Designing a nanobody against a deazaflavin-dependent oxidoreductase

The target is a nitroreductase family deazaflavin-dependent oxidoreductase from Fodinicola feengrottensis.

Target sequence: MTSARTTARSRVDPFKGAPLVLVHHVGAKSGKERIAPLAYDIDGDNVIIIASKGGTPENPAWFHNLVANPDTKIELGPDVIEVTAEPLTEGEERARLYQQMADKMPNFHEYQKNTDRLIPVVVLHRK

Starting nanobody, numbered sequentially: QVQLVESGGGLVQAGGSLRLSCAASGFTDGILADWWYRQAPGKEREWVAAISLEQFFTWYADSVKGRFTISRDNAKNTVYLQMNSLKPEDTAVYYCNVLALVGPTTVRDYWGQGTQVTVSA

The predicted pose of the binder on its target:
Amino acid sequence: MTSARTTARSRVDPFKGAPLVLVHHVGAKSGKERIAPLAYDIDGDNVIIIASKGGTPENPAWFHNLVANPDTKIELGPDVIEVTAEPLTEGEERARLYQQMADKMPNFHEYQKNTDRLIPVVVLHRK
Amino acid sequence: QVQLVESGGGLVQAGGSLRLSCAASGFTDGILADWWYRQAPGKEREWVAAISLEQFFTWYADSVKGRFTISRDNAKNTVYLQMNSLKPEDTAVYYCNVLALVGPTTVRDYWGQGTQVTVSA
């Protein structure tokens, strides 16, 4: 049996199993568009992602790319959604959203313990 | 040409263990995540476990939590499903599913052909 040639949208389901969003981001230097498959949470109408690389000391490349080019699109389940990325690097709202996500996905508590940097939260606002 | 080759299925008595493997080759643009699904006769295919390469997360269906473990050997480009404390209800064809890049902004999922797991009472 050959592999099925279906898009990621047919199998990415935020309500069943591994809740991954596909975040498009454009390389700040290269100009190349990339996709990052990220764990996510929901806050109102917004999609929440956390700029961690398993607790390593540096922000991921996709975070820097979203700061440079915040208007992008995401694939959430079958939907392609235009968004504007708002990075939160400090403050009460960052802390609230980080805690909310870490309560659901405890690995994020551990990631914060493993680094001295305050791990950013990115709010993806639907257009 | 991409390939997913599953192995490790078989017949085992309840309470036993099996380790499934899914070896991936030909994925030159990269693999983003790996899943195991299963399908019992007369039932819809259901999700079992997942592993994400970007953030190193693992997820499990409630029915297998604490009994099954997904893991990955990046050097061999192979994903595993360690299945312990097997029950007759775990009887199914198990499928490897890979989310991979096929271009800079295009993703596609690929399915293995499946490996049969049969758990006798």

All structures and binding outcomes here are computational predictions, and none has been measured.

1. The first step applies L99V/Y110W to the starting binder, our initial template. L99 rests against target L22, while Y110 grazes target R5. The variant is predicted to lower affinity. No reliable pose emerges, so contacts cannot explain the loss.

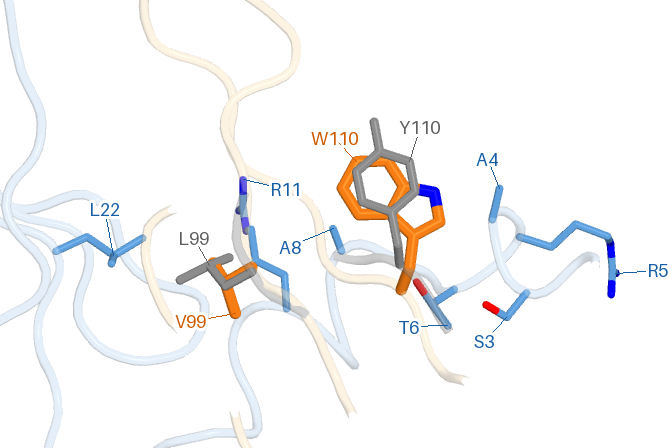
L99V/Y110W near target R5 and L22, with old side chains gray, new ones orange and target residues blue. Dashes in these pictures mark polar contacts in a single prediction; only those that persist from model to model count as bonds in the text.

2. In F57Y/R108P, F57 starts against target A39, M105, N107, F108 and Y111, and R108 brushes target A4 and T6. Predicted association is disfavored relative to the template. The binder shifts, Y57 keeps only M105 and N107, and P108 has no stable partner. A hydroxyl may suit this largely nonpolar patch poorly.

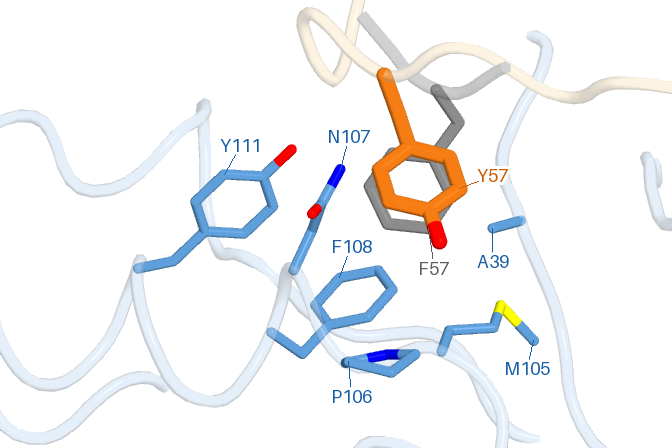
F57Y with target A39, M105, N107, F108 and Y111.

3. Next comes W35D/Q55H/F57G. Besides F57, this replaces W35, which lies on target L20, and Q55, which touches target L38 and hydrogen-bonds to the backbone of target A39 and I50. The modelled binder is looser. In a shifted pose, H55 meets target F108 without those bonds, while D35 and G57 barely reach the target. Both packing and polar anchoring probably suffer.

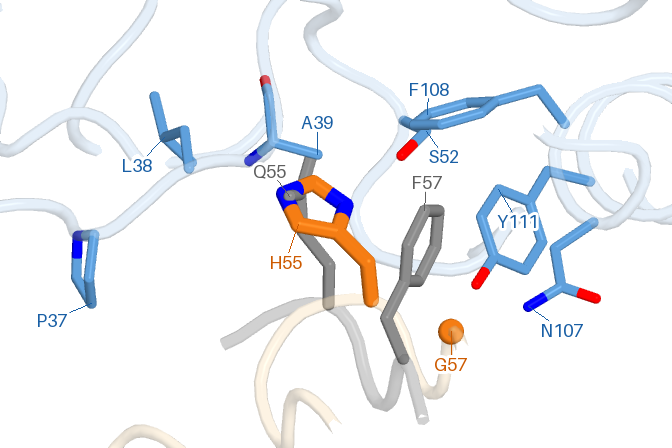
Q55H/F57G with target L38, A39, N107 and F108.

4. D34A/F57L changes D34, which has no lasting contact, and F57 on its largely nonpolar patch. The variant is predicted to enhance affinity and becomes the template. L57 keeps target N107, F108 and Y111, and binder F56 gains target K53. Leucine may fit more comfortably, although removing the charge at 34 could also contribute.

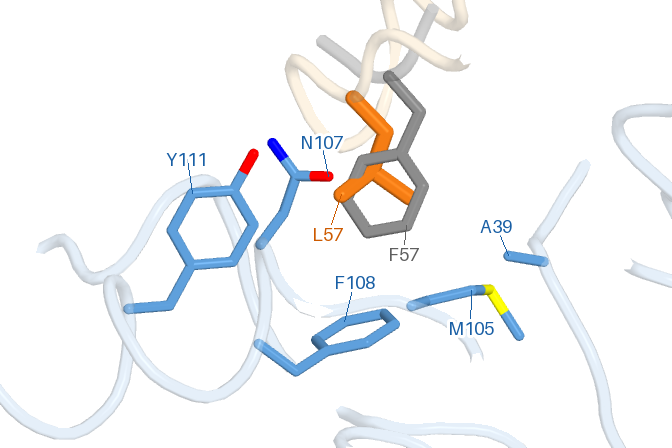
F57L with target A39, M105, N107, F108 and Y111.

5. Q55M/L57F replaces the hydrogen-bonding glutamine and the leucine against target N107, F108 and Y111. Computed association is less favorable than the template's. M55 still touches target L38 but loses the bonds to A39 and I50, and F57 reaches only target M105 and N107. Methionine has glutamine's reach without its amide, a plausible cost.

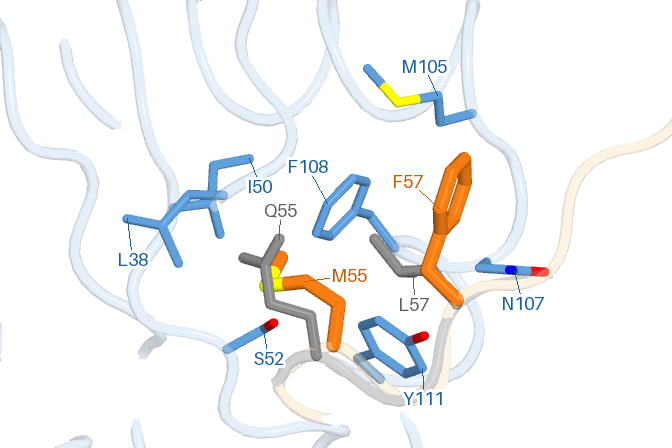
Q55M/L57F with target L38, I50, M105, N107 and F108.

6. A33P/Q55Y/W59F alters Q55 again, along with A33, which skims target L20, and W59, which covers target A18, A39 and M105. The result is a far looser predicted binder. As the pose moves, P33 gains packing on target L20 and P37, but F59 loses A39 and Y55 makes no sustained contact. The new packing apparently cannot compensate.

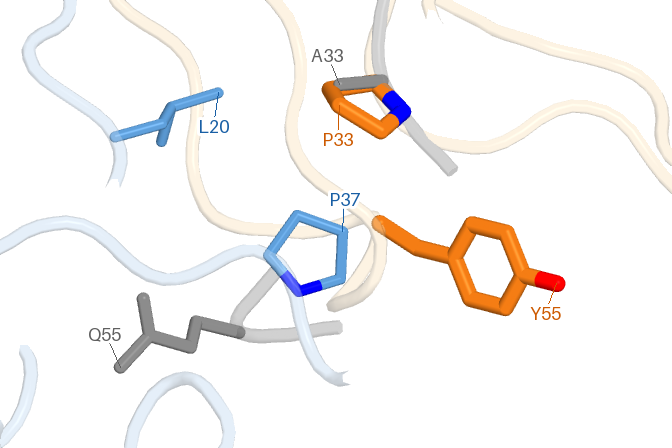
Q55Y/A33P with target L20 and P37, the old binder superposed on the new pose.

7. In Q55T/N97D, both original residues form hydrogen bonds, Q55 to the target backbone and N97 to target R9. The variant is predicted to lower affinity sharply. D97 forms a salt bridge with target R11, but T55 only grazes target L38, K53 and G54. Threonine is probably too short to reach glutamine's partners.

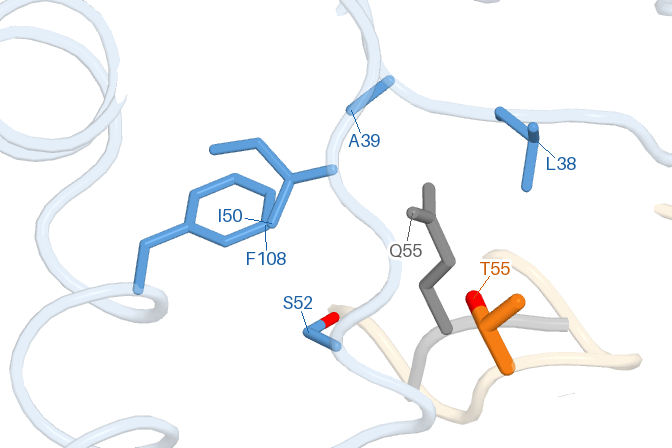
Q55T with target L38, A39, I50 and S52.

8. Q55Y/W59Y puts tyrosine in place of both the backbone-bonding Q55 and W59, which lies over target A18, A39 and M105. Modelled association is strongly disfavored. There is no trustworthy pose to interpret, although the result echoes step 6, which changes both positions too.

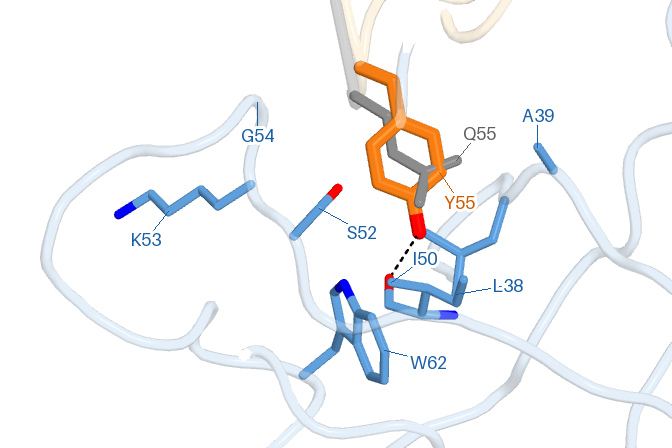
Q55Y with target L38, A39, I50 and S52.

9. Consider S52L/F56R/T105V. S52 hardly reaches target P37, F56 leans on target K53, and T105 contacts target E33 and R34. This binder is predicted to be tighter and is carried forward. L52 spans target L20, P37, L38 and A39, R56 hydrogen-bonds to the backbone of target G54, and V105 adds target I35. Covering a hydrophobic patch with leucine is a likely benefit, though the substitutions are not separated.

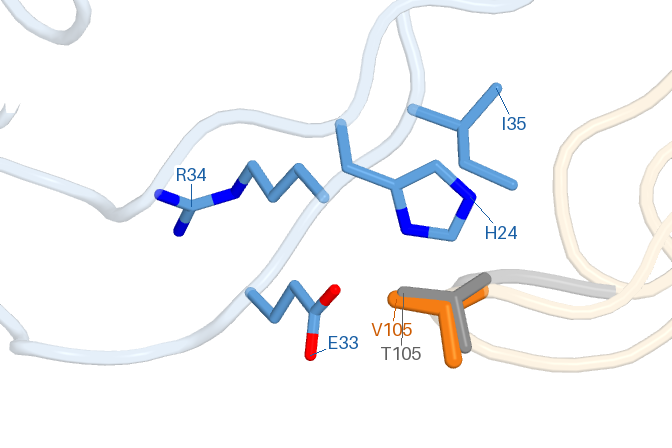
T105V with target H24, E33, R34 and I35.

10. A34M/V107P changes A34, which has no persistent contact, and V107, which sits on target L22. The variant is expected to enhance affinity and becomes the template. P107 contacts both L22 and target I35, and may also stiffen CDR3. M34 still has no regular partner, so any contribution is probably indirect.

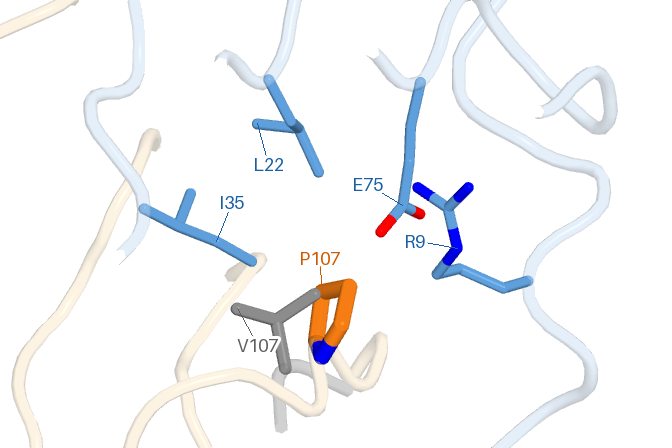
V107P with target L22, I35 and E75.

11. L32F/W59N/P107H replaces L32 on target P37, W59 on target A18, P19, A39 and M105, and P107 on target L22 and I35. Predicted association is heavily disfavored. The binder repositions, F32 adds I35, and N59 and H107 hydrogen-bond to target G17 and E75, respectively. These gains seem a poor exchange for tryptophan's broad packing.

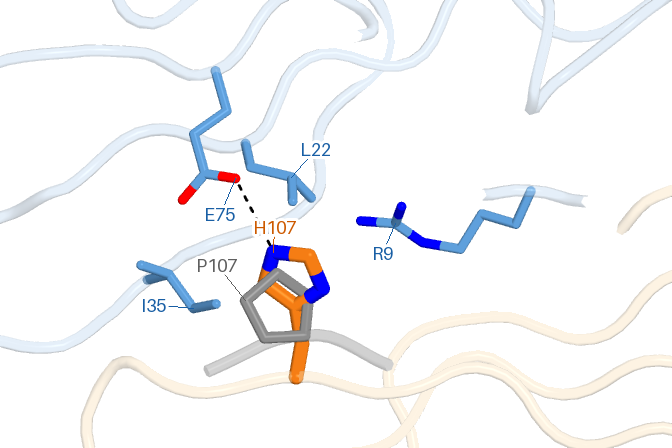
P107H with target L22, I35 and E75.

12. L101M/P104V concerns two peripheral residues: L101 brushes target I35, and P104 brushes target E33, R34 and I35. The computed binder is much looser. Neither replacement holds a contact, the pose changes, and binder V105 and P107 lose partners. The original pair may help shape CDR3.

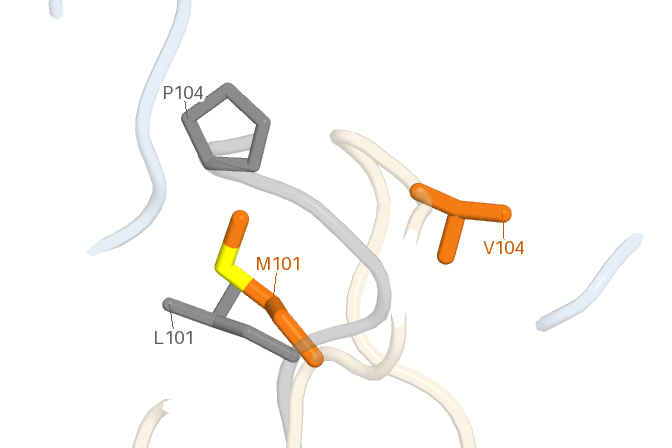
P104V/L101M, with the old binder superposed on the new pose and no target residue close enough to draw.

13. V105T/R108K changes V105, against target E33, R34 and I35, and R108, against target T6. The variant is predicted to roughly preserve affinity, and the template stays. T105 keeps only E33, and K108 makes no stable contact. The lost contacts seem dispensable, suggesting that step 9 owes more to its other substitutions.

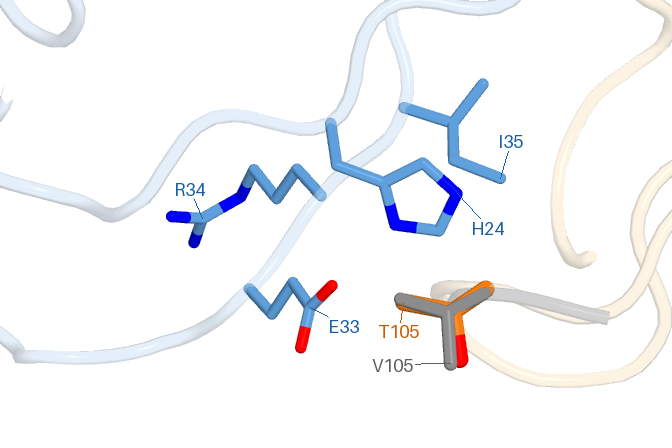
V105T with target H24, E33, R34 and I35.

14. In L57V/L99Y/V105E, L57 starts on target N107 and F108, L99 lightly touches target L20 and L22, and V105 lies along target E33 to I35. Modelled association falls far below the template's. V57 trades N107 for target A39, Y99 packs against L22 and target P37, and E105 disengages. Repulsion from E33 is one possible cause.

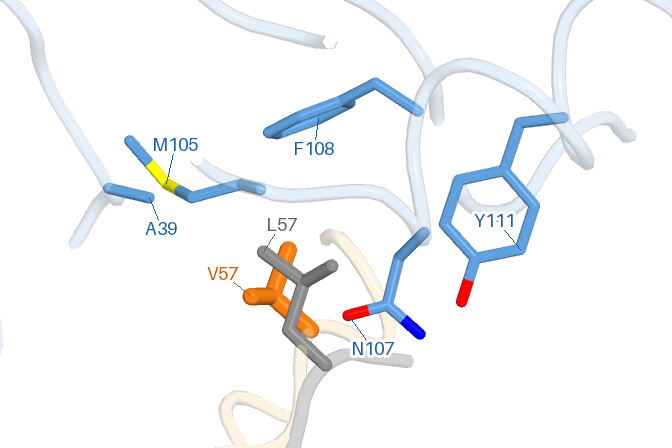
L57V with target A39, N107 and F108.

15. L32H/Y110G replaces L32, resting on target P37, and Y110, now resting on target A4. The binder is predicted to be far looser. In the altered pose, H32 scarcely meets P37 and G110 has no lasting contact. Both substitutions give up nonpolar surface, which may unsettle the fit.

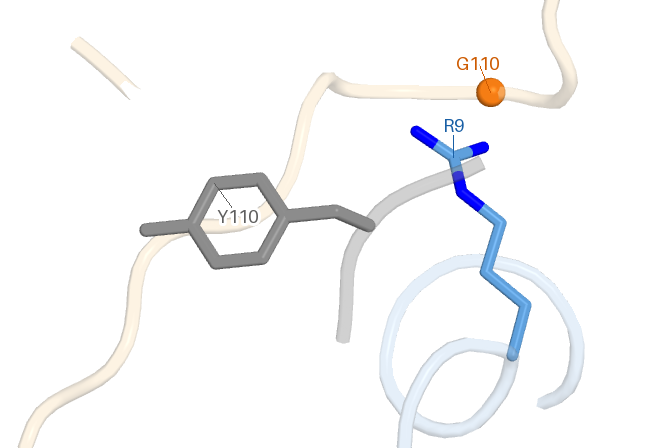
Y110G with target R9, the old binder superposed on the new pose.

16. P107L/Y110T changes the proline on target L22 and I35 and the tyrosine on target A4. The variant is expected to lower affinity. L107 keeps both partners, but T110 loses A4 and the binder shifts. Either proline's rigidity or tyrosine's packing may be missed.

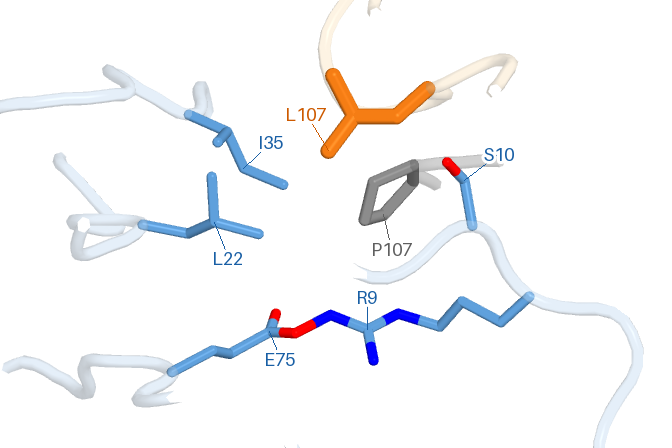
P107L with target L22, I35 and E75.

17. L32W/D109N/Y110N alters L32 on target P37, Y110 on target A4, and D109, which skims the target's N-terminal segment, including R5 and R11. Computed association is strongly disfavored. W32 keeps P37, but the pose moves and neither asparagine holds a contact. Aspartate's charge may help near those arginines.

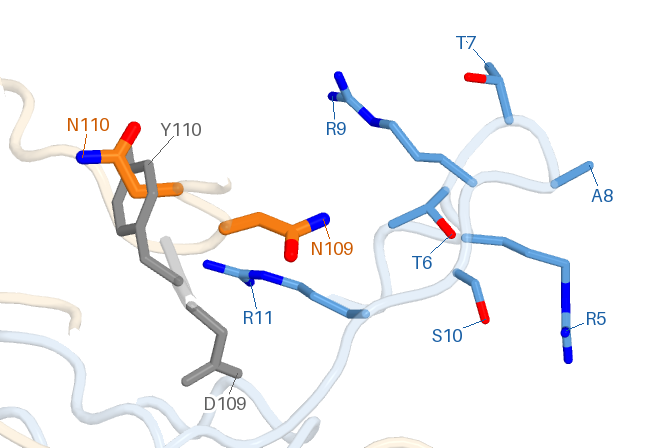
D109N/Y110N with target R5, T6, R9 and R11.

18. L52F/L101N/D109L replaces L52, spanning target L20 and P37 to A39, and the lightly engaged L101 and D109, near target I35 and the N-terminal segment respectively. The predicted binder is much looser. In a displaced pose, F52 swaps P37 for target P19, N101 disengages and L109 meets target P14. Binder W59 loses target A18 and A39, perhaps crowded by the new ring.

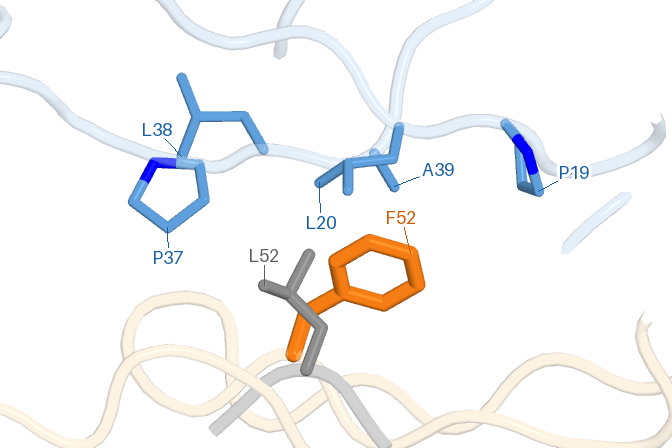
L52F with target P19, L20, P37, L38 and A39.

The best design is the template from step 10, predicted to bind far better than the start, with a confidently modelled interface. Relative to the start, it carries D34M/S52L/F56R/F57L/T105V/V107P.

Final sequence: QVQLVESGGGLVQAGGSLRLSCAASGFTDGILAMWWYRQAPGKEREWVAAILLEQRLTWYADSVKGRFTISRDNAKNTVYLQMNSLKPEDTAVYYCNVLALVGPVTPRDYWGQGTQVTVSA

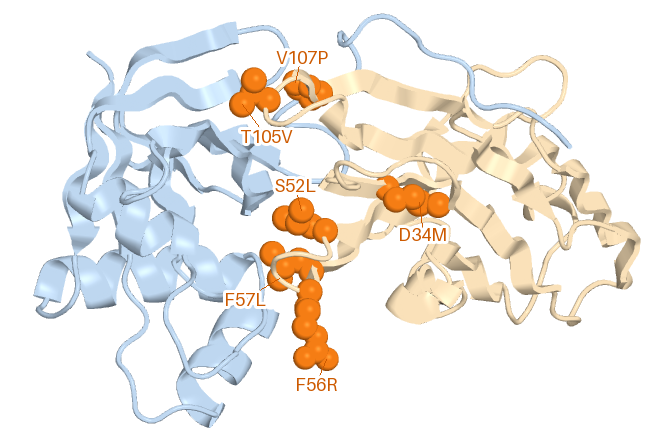
The whole final complex, with the target pale blue, the binder pale orange and side chains that differ from the start as orange spheres.

Because substitutions come in groups, each preference is an inference. The predictions favor an interface centered on binder CDR2. Q55 supplies an amide long enough to reach the backbone of target A39, I50 and S52. Leucine suits position 52, over target L20 and P37 to A39, and position 57, against target N107 and F108. W59 provides a broad ring over target A18, P19, A39 and M105, while R56 lies against target G54.

Around this core, the predictions favor binder L32 on target P37, P107 on target L22 and I35, and Y110 on target A4, with either valine or threonine at 105. They argue against replacing binder Q55 or W59, placing rings at 52 or 57, putting an acid at 105, or disturbing L101, P104 and D109 merely because their contacts look slight.